# Shaping an antibody Fv against a mycobacterial DUF4873 protein

The target is a DUF4873 domain-containing protein from Mycobacteriaceae. Its site combines a loop bearing a proline and a tryptophan, neighbouring strands with arginines and hydrophobic side chains, and the N-terminus.

Target sequence: MNPVYDGPATIRVNDAVHGARVRLTGHLDPIDGRYHWRGMVFDCHIDATLRLPQQVSVSIGDRTSNGQLTETTPWGTHGVSGVGVPPYAVD

Starting Fv: VH: QVQLQESGPGLVKPSQTLSLTCSFSGFSEPPDSVELGWIRQPSGKGLEWLAHILKKGRTSYNPSLKSRLTISKDTSKNQVSLKITSVTAADTAVYFCAHAQIEELGFDYWGQGTLVTVSS VL: DIQMTQSTSSLSASVGDRVTITCRASQSVSSYLNWYQQKPGKAVKLLIYYASDLYSGVPSRFSGSGSGTDYTLTISSLQQEDFATYFCQQVSGTSVTFGQGTKLEIK

Structure prediction before any mutation:
Amino acid sequence: MNPVYDGPATIRVNDAVHGARVRLTGHLDPIDGRYHWRGMVFDCHIDATLRLPQQVSVSIGDRTSNGQLTETTPWGTHGVSGVGVPPYAVD
Amino acid sequence: QVQLQESGPGLVKPSQTLSLTCSFSGFSEPPDSVELGWIRQPSGKGLEWLAHILKKGRTSYNPSLKSRLTISKDTSKNQVSLKITSVTAADTAVYFCAHAQIEELGFDYWGQGTLVTVSS
Amino acid sequence: DIQMTQSTSSLSASVGDRVTITCRASQSVSSYLNWYQQKPGKAVKLLIYYASDLYSGVPSRFSGSGSGTDYTLTISSLQQEDFATYFCQQVSGTSVTFGQGTKLEIK
């Protein structure tokens, strides 16, 4: 499966900025008429004391979108999702 | 040439602690960066993930078994160990060591497995 | 918690057949679904990761597809060495889960 975006990103959690790699995909949801995007965050050293889900900003280049970090996987990666304009270009 | 070899006691009595060892070699990463997991399979049944040991000593455990499991690594011996306390017949299975590959969120190389039988 | 179901536990086929094995998640999950091959007395092999990506060294007759809750492994022309048990696997929150397996047997 090909993600829509696979590459570097910046994750902002409160005042802290983290470098990361993300693999994201999305779709236009027919029920609410909005774009839903989701994927996996790699190489992100999030404060272990943060409660999940955690509101975040995801930036790729000049694009920034609000989303949530979800529970940590057995590999220490994080699920991420958002609704609305994604942080990547949509054709 | 990645090699993973499981070793275990073969037979364990109920209520005892099961100790398993995985010897690893042939990885391009240093031993403290090699990430391994344990998966088991009862005879004629499916696979059950048990635990990971990841780089920087991070561990993850199957939540349903976490209270009975301890995973550790000895980098000087290139070995990862798993202990399972208070075993019962339900712990009878083939135990596999596998490389826990982050890019796939999966296991790209597995050992041959070692059978452990829990019996009085 | 996400359950992975392979509704067919055993499947008979002949060399040369096109074979499809299915895996269903109890709810929509990440696209990180993997397929494995297991033969008795042998190490388990990774075939497909991320639903459709072929692992290095795996023959091109293997392919994966699907998204959301429904995933398939396809063998386009079955070979003698392909008789084995096939498992799907996914990450479910803080755990890793496997399907029950589908045993592919000679007809």
């Amino acid at each position: 499966m090909n993600p829509v975006y696979d590459g570097p990103a910046t994750i902002r959690v409160n005042d802290a900025v983290h470098g990361a790699r993300v693999r994201l995909t999305g779709h236009l949801d027919p029920i609410d008429g909005r774009y839903h995007w989701r994927g996996m965050v790699f190489d992100c050293h999030i404060d272990a004391t943060l409660r999940l889900p955690q509101q975040v900003s995801v930036s790729i280049g000049d694009r920034t979108s609000n989303g949530q970090l979800t529970e940590t996987t057995p590999w220490g990666t994080h699920g991420v999702s958002g609704v609305g304009v994604p942080p990547y270009a949509v054709d | 040439q990645v090699q993973l070899q499981e070793s275990g006691p073969g037979l364990v009595k109920p209520s005892q602690t099961l100790s398993l060892t995985c010897s690893f070699s042939g990885f391009s990463e240093p031993p403290d960066s090699v990430e391994l997991g344990w998966i088991r399979q009862p005879s004629g049944k499916g696979l059950e993930w048990l635990a990971h040991i990841l780089k920087k000593g991070r561990t993850s455990y199957n939540p349903s078994l976490k209270s009975r499991l301890t995973i550790s690594k000895d980098t000087s011996k290139n070995q990862v160990s798993l202990k399972i306390t208070s075993v019962t017949a339900a712990d009878t299975a083939v135990y596999f060591c596998a490389h826990a590959q982050i890019e796939e969120l999966g296991f790209d190389y597995w050992g041959q497995g070692t059978l452990v039988t829990v019996s009085s | 918690d996400i359950q992975m179901t392979q509704s067919t536990s055993s499947l008979s086929a002949s060399v040369g057949d096109r074979v499809t094995i299915t895996c269903r998640a109890s709810q929509s999950v990440s696209s990180y679904l993997n397929w494995y091959q297991q033969k008795p007395g042998k190490a388990v092999k990774l075939l497909i990761y991320y639903a459709s990506d072929l692992y290095s060294g795996v023959p091109s007759r293997f392919s994966g597809s699907g998204s959301g809750t429904d995933y398939t492994l396809t063998i386009s022309s079955l070979q003698q060495e392909d008789f084995a048990t096939y498992f799907c696997q996914q990450v479910s929150g803080t755990s890793v889960t496997f399907g029950q397996g589908t045993k592919l047997e000679i007809k």

Numbering is sequential along each chain, not an antibody scheme. Binder residues are marked VH or VL, and all others are the target's. The structures, and every verdict on whether binding rises, falls or holds, are computed rather than measured.

In the starting model, VH Trp49, VH His52, VH Ser60 and VL Val96 surround Pro74, while VH Leu54 and several CDR-H3 side chains meet Trp75. Each round modifies the reference, meaning the best design so far.

## The Pro74–Trp75 loop and its surroundings

Round 1 changes VH histidine 52 to valine, VH glutamate 103 to tryptophan and VL tyrosine 32 to tryptophan, and the variant heavily underperforms the starting design in silico. It has no reliable pose, so only the old contacts can guide us. VH His52 hydrogen-bonds to the Pro74 backbone, VH Glu103 forms a salt bridge with Arg21, and VL Tyr32 hydrogen-bonds to Arg23. Each replacement removes the polar group involved, and any could contribute.

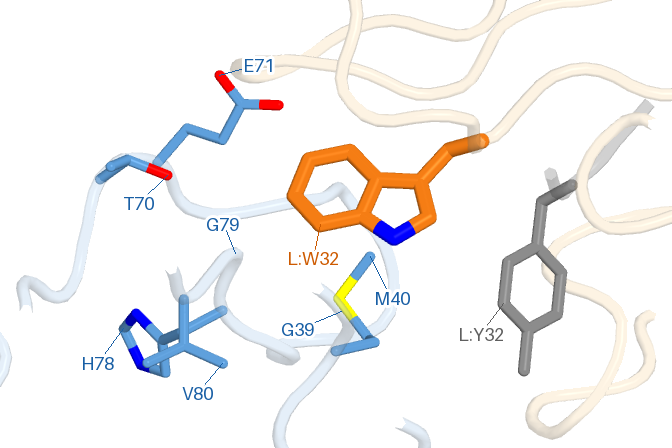
VL tyrosine 32 to tryptophan is shown with target residues including Met40, Glu71 and His78, the old side chain gray, the new one orange and the target blue. Only one of the repeated predictions is pictured each time, with dashes for its possible hydrogen bonds; the text counts only contacts that most of the models share.

Round 2, VH isoleucine 102 to valine with VH glycine 106 to phenylalanine, is predicted to be neutral. The shorter valine keeps Trp75 but no longer reaches Phe42 or Thr77, and the phenylalanine finds no lasting partner. VH Glu104 gains a salt bridge with Arg23 while VH His52 lets go of Pro74, so gains and losses may cancel. The starting design remains the reference.

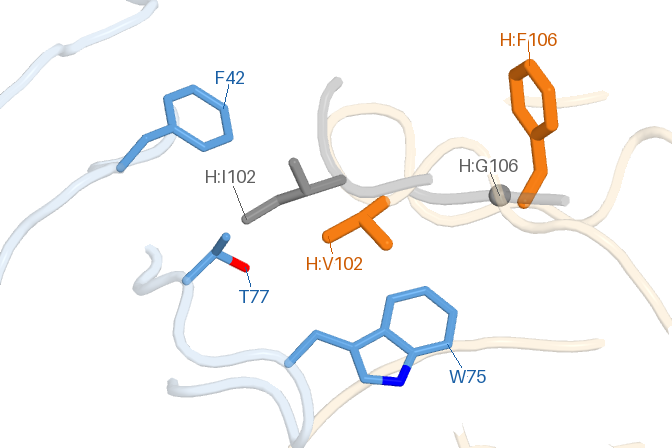
VH isoleucine 102 to valine and VH glycine 106 to phenylalanine appear with target Phe42, Trp75 and Thr77.

## The strands and the N-terminus

In round 3, VL serine 30 to aspartate and VL serine 92 to tryptophan are together predicted to be beneficial. VL Ser30 only grazes Arg38, whereas the aspartate forms a salt bridge with it. VL Ser92 has no persistent contact, whereas the broad indole lies across Arg38, Gly39 and Met40. Both charge pairing and added burial plausibly help, though their shares are unknown. This variant becomes the reference.

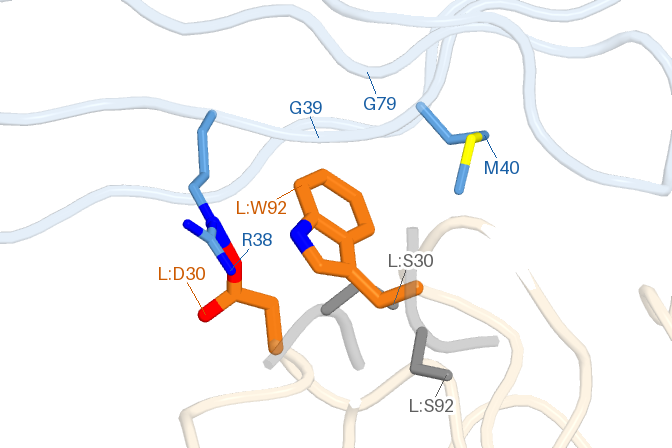
VL serine 92 to tryptophan and VL serine 30 to aspartate are overlaid in the variant's pose near target Arg38, Gly39 and Met40.

Round 4 takes VL tyrosine 50 to asparagine and is predicted to bind worse. The tyrosine rests against Asn2, Pro3 and Arg23, but the asparagine engages only Met1. VL Tyr32 also loses Arg23, and VL Ser28 its backbone hydrogen bond to Arg38, so the cost may lie partly in unsettled neighbours. The tyrosine stays.

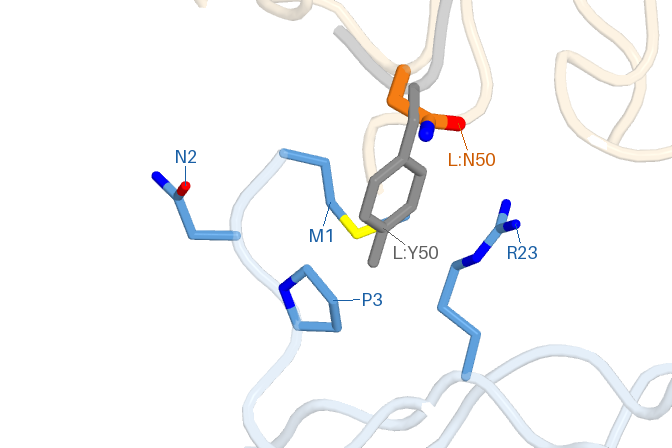
VL tyrosine 50 to asparagine is drawn with target Met1, Asn2, Pro3 and Arg23.

Round 5 substitutes VH leucine 105 to proline, which outperforms the reference in silico. Proline gives up the leucine's contact with Met40 but keeps Phe42 and Trp75. Around it, VH Glu104 gains salt bridges with Arg21 and Arg23, and VH Glu103 trades its Arg21 salt bridge for a backbone hydrogen bond. VH Ile102 leaves Phe42, and VH Ser60 loses its hydrogen bond to Pro74. Because proline restricts the backbone, it may hold CDR-H3 in a shape that presents VH Glu104 to the arginines. It is carried forward.

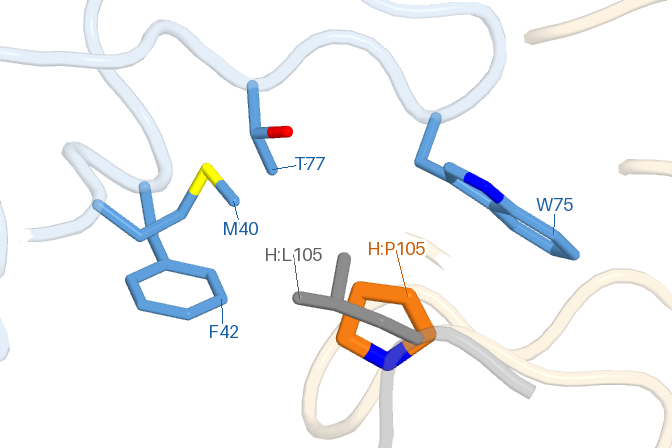
VH leucine 105 to proline appears with target Met40, Phe42, Trp75 and Thr77.

In round 6, VL tyrosine 50 to threonine is predicted to be tolerated, without displacing the reference. The tyrosine now lies against Arg23 alone, and threonine touches Met1 instead. An aromatic ring therefore seems dispensable here. The contrast with asparagine could reflect the side chain itself or the new background, in which VH Glu104 also holds Arg23.

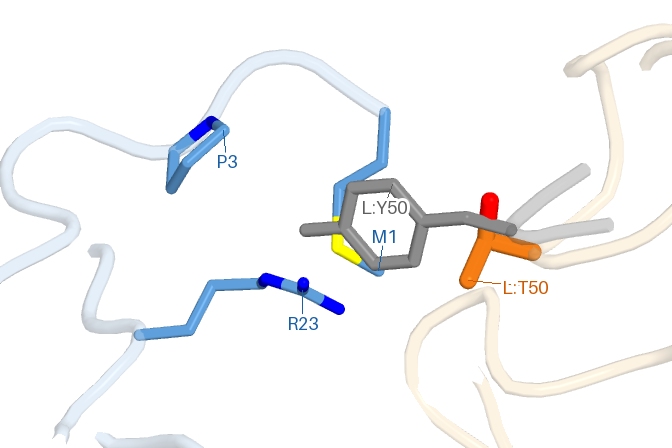
VL tyrosine 50 to threonine is shown beside target Met1, Pro3 and Arg23.

## The pocket around Trp75 and the interface rim

Round 7 combines VH phenylalanine 107 to asparagine, VL serine 28 to arginine and VL tyrosine 50 to phenylalanine, and is predicted to be severely damaging. VH Asn107 loses the Trp75 contact. VL Arg28 reaches His27 and bonds to Arg38 through the backbone, but brings positive charge near that arginine. VL Phe50 preserves the Arg23 contact. Lost hydrophobic cover on Trp75 is a plausible cause, though not isolated, and the set is dropped.

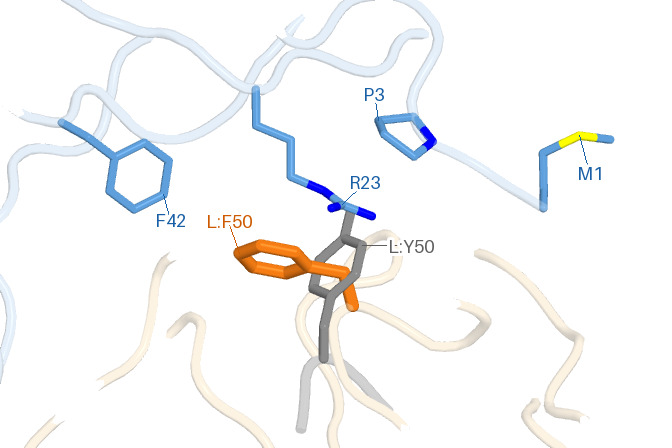
VL tyrosine 50 to phenylalanine is drawn with target Met1, Pro3, Arg23 and Phe42.

Round 8, VH arginine 58 to lysine, matches the reference in silico and is not kept. The arginine only brushes Thr72 and Gly76, and lysine makes no stable contact, as suits a conservative swap at the periphery.

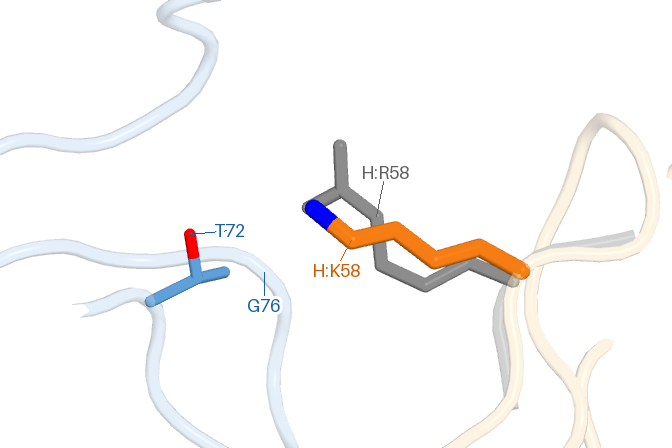
VH arginine 58 to lysine appears with target Thr72 and Gly76.

With VH leucine 54 to phenylalanine, VH serine 60 to tryptophan and VL threonine 94 to glycine, round 9 is predicted to bind far worse. In the reference, VH Leu54 meets Trp75, VH Ser60 sits against Pro74, and VL Thr94 skims Glu71 and Pro74. The variant cannot be placed with confidence, so crowding of the target loop by larger CDR-H2 side chains is only a guess.

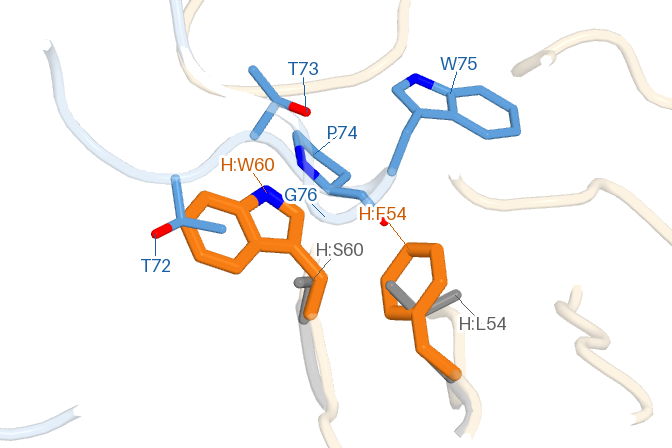
VH serine 60 to tryptophan and VH leucine 54 to phenylalanine are laid onto the reference pose beside target Thr72 through Gly76.

Round 10 changes VH glutamine 101 to asparagine, VH glycine 106 to histidine and VH phenylalanine 107 to leucine, a set predicted to be advantageous. The first two positions stay at the fringe of Trp75, and leucine contacts it as phenylalanine does. VL Ser28 gains a backbone hydrogen bond to Arg38, but the contacts do not really explain the improvement. All three substitutions enter the reference.

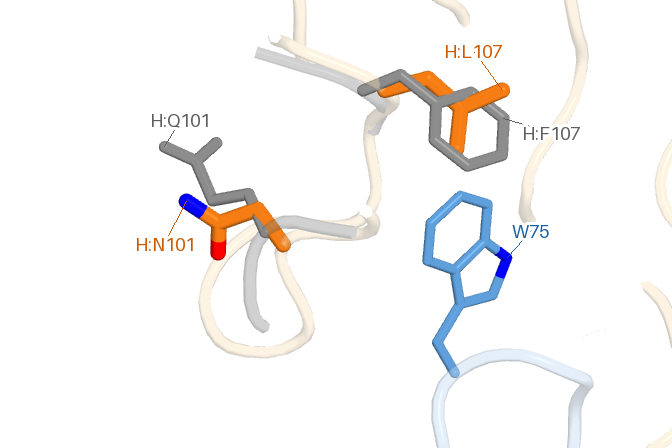
VH phenylalanine 107 to leucine and VH glutamine 101 to asparagine are shown with target Trp75.

## Where VH and VL meet over Met40, Phe42 and Trp75

Round 11 takes VH proline 105 to leucine, VL serine 31 to aspartate and VL tryptophan 92 to isoleucine, and underperforms in silico. Leucine still meets Phe42 and Trp75, and aspartate keeps the hydrogen bond to the Met1 backbone. Isoleucine, however, hardly reaches the strand that tryptophan covers, and VH Glu103 ends up near the like-charged Asp43. Lost burial and a shifted CDR-H3 could both matter.

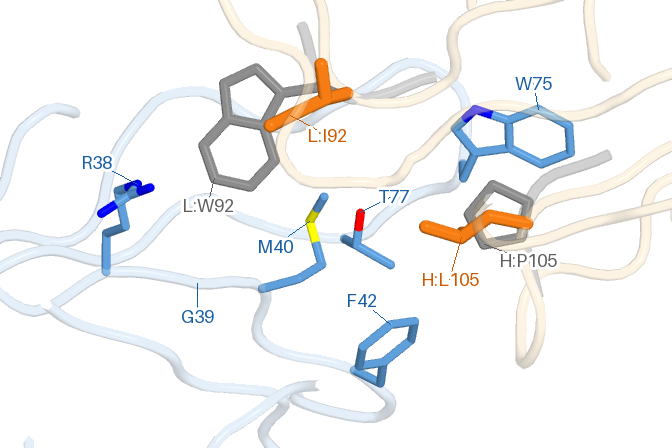
VH proline 105 to leucine and VL tryptophan 92 to isoleucine appear with target residues including Arg38, Met40, Phe42 and Trp75.

VL valine 91 to serine, in round 12, is predicted to be neutral. Either side chain touches Trp75, which suggests that this edge of the pocket can accept a small polar group. The reference keeps valine.

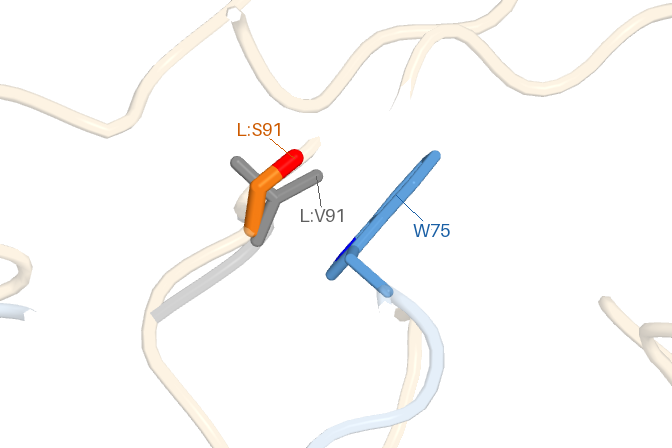
VL valine 91 to serine is drawn beside target Trp75.

Round 13 substitutes VL tyrosine 32 to glutamine and is predicted to be deleterious. The tyrosine ring lies on Met40 and Phe42, while glutamine makes only glancing contact with Arg23 and Phe42. The backbone hydrogen bond between VL Ser28 and Arg38 also disappears. As a lone substitution, this is good evidence that a flexible amide is a poor stand-in for tyrosine on this hydrophobic patch.

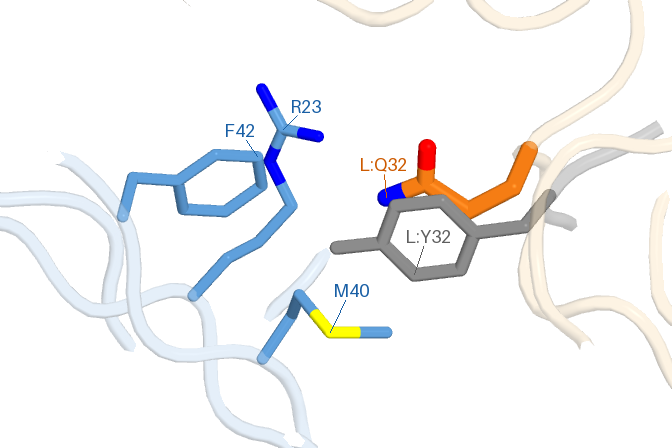
VL tyrosine 32 to glutamine is shown with target Arg23, Met40 and Phe42.

Round 14 brings VH histidine 52 to tryptophan, VH arginine 58 to methionine and VH alanine 100 to tyrosine, and underperforms in silico by a wide margin. In the reference, VH His52 bonds to the Pro74 backbone and nestles against Pro74 and Trp75, VH Ala100 abuts Trp75, and VH Arg58 just grazes Ile46. The large rings may overfill the pocket, but no dependable pose is available to confirm it.

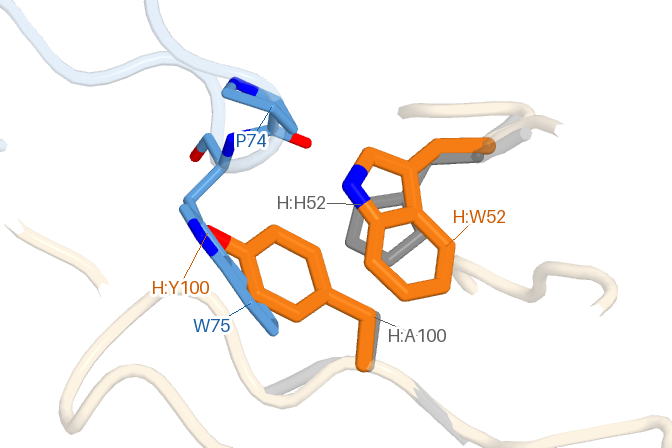
VH histidine 52 to tryptophan and VH alanine 100 to tyrosine are laid onto the reference pose with target Pro74 and Trp75.

In round 15, VL tyrosine 32 to phenylalanine, VL glutamine 89 to arginine and VL glycine 93 to isoleucine are predicted to be strongly deleterious. VL Gln89 originally borders Trp75, and VL Gly93 borders Thr73 and Pro74. The variant's placement is again uncertain. A buried charge, lost glycine flexibility or the missing hydroxyl on the ring over Met40 and Phe42 might each contribute.

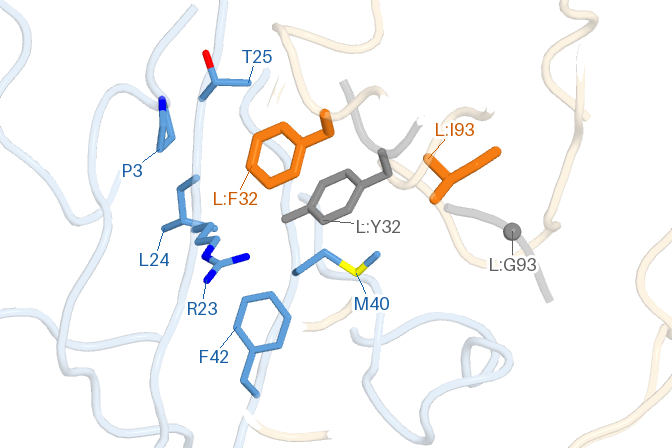
VL tyrosine 32 to phenylalanine and VL glycine 93 to isoleucine appear with target residues including Arg23, Met40 and Phe42.

Round 16 pairs VH proline 105 to serine with VL serine 28 to isoleucine and is predicted to bind worse. VH Ser105 keeps Trp75 but loses Phe42, which VL Tyr32 also leaves as it shifts toward Arg23. Lacking a hydroxyl, VL Ile28 retains only the backbone hydrogen bond to Arg38. Either uncovering Phe42 or loosening Arg38 could account for the result.

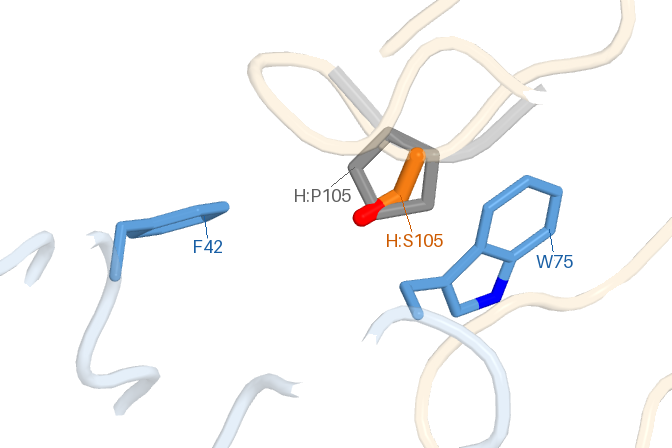
VH proline 105 to serine is drawn with target Phe42 and Trp75.

Round 17, VH proline 105 to glutamate with VL tyrosine 32 to arginine, is predicted to be highly damaging. Glutamate touches Met40 and Trp75 but not Phe42, and arginine scarcely reaches Met1 and Met40. VH Glu104 loses its Arg23 salt bridge, although VH Glu103 regains one with Arg21. Charged side chains probably suit this hydrophobic patch poorly, and the reference stands.

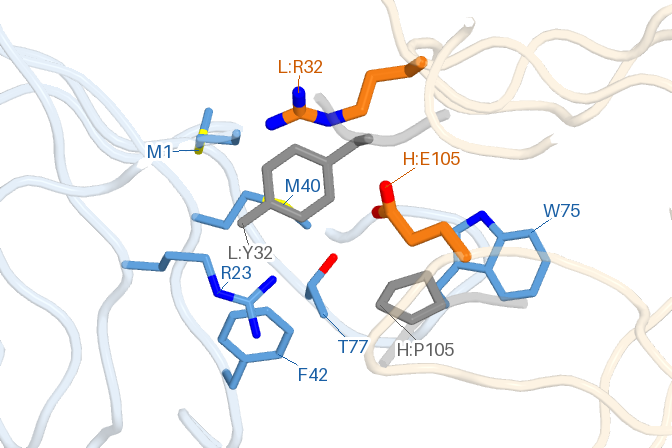
VH proline 105 to glutamate and VL tyrosine 32 to arginine are shown with target residues including Arg23, Met40, Phe42 and Trp75.

## The whole interface

The best design is the one from round 10, which is predicted to bind far better than the start. It carries VL Asp30 and VL Trp92 from round 3, VH Pro105 from round 5, and its own VH Asn101, VH His106 and VH Leu107.

Final Fv: VH: QVQLQESGPGLVKPSQTLSLTCSFSGFSEPPDSVELGWIRQPSGKGLEWLAHILKKGRTSYNPSLKSRLTISKDTSKNQVSLKITSVTAADTAVYFCAHANIEEPHLDYWGQGTLVTVSS VL: DIQMTQSTSSLSASVGDRVTITCRASQSVDSYLNWYQQKPGKAVKLLIYYASDLYSGVPSRFSGSGSGTDYTLTISSLQQEDFATYFCQQVWGTSVTFGQGTKLEIK

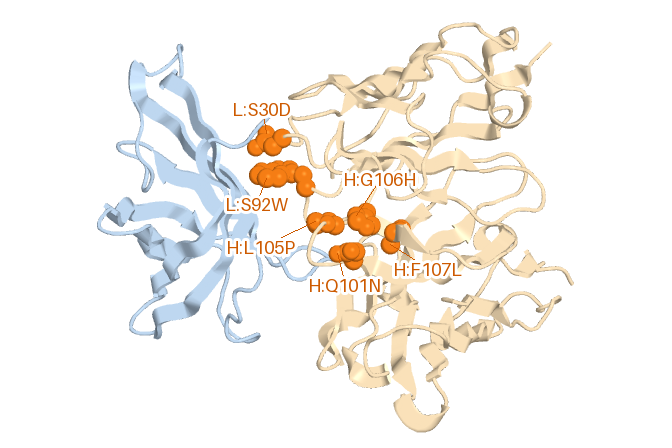
The final complex is shown with the target pale blue, the binder pale orange and side chains that differ from the start as orange spheres.

The predictions favor a snug, largely hydrophobic pocket for Pro74 and Trp75. VH His52 supplies a hydrogen bond to the target backbone, while VH Trp49, VH Leu54, VH Ala100, VH Ile102, VH Leu107 and VL Val96 line the walls. Over Met40 and Phe42 they favor rings: VL Tyr32 and VH Pro105, each supported by a single substitution, and VL Trp92, tested only in combination. For the arginines they favor acidic or hydrogen-bonding partners, with VH Glu104 facing Arg21 and Arg23, and VL Asp30 and VL Ser28 facing Arg38.

Lysine at VH 58, threonine at VL 50 and serine at VL 91 are predicted to be tolerated without gain. The predictions argue against glutamine at VL 32 and, in the background tested, asparagine at VL 50. Less directly, since the evidence comes from combined substitutions, they also argue against bulkier residues at VH 52, 54, 60 and 100, a polar residue at VH 107, and charges on the Met40–Phe42 patch.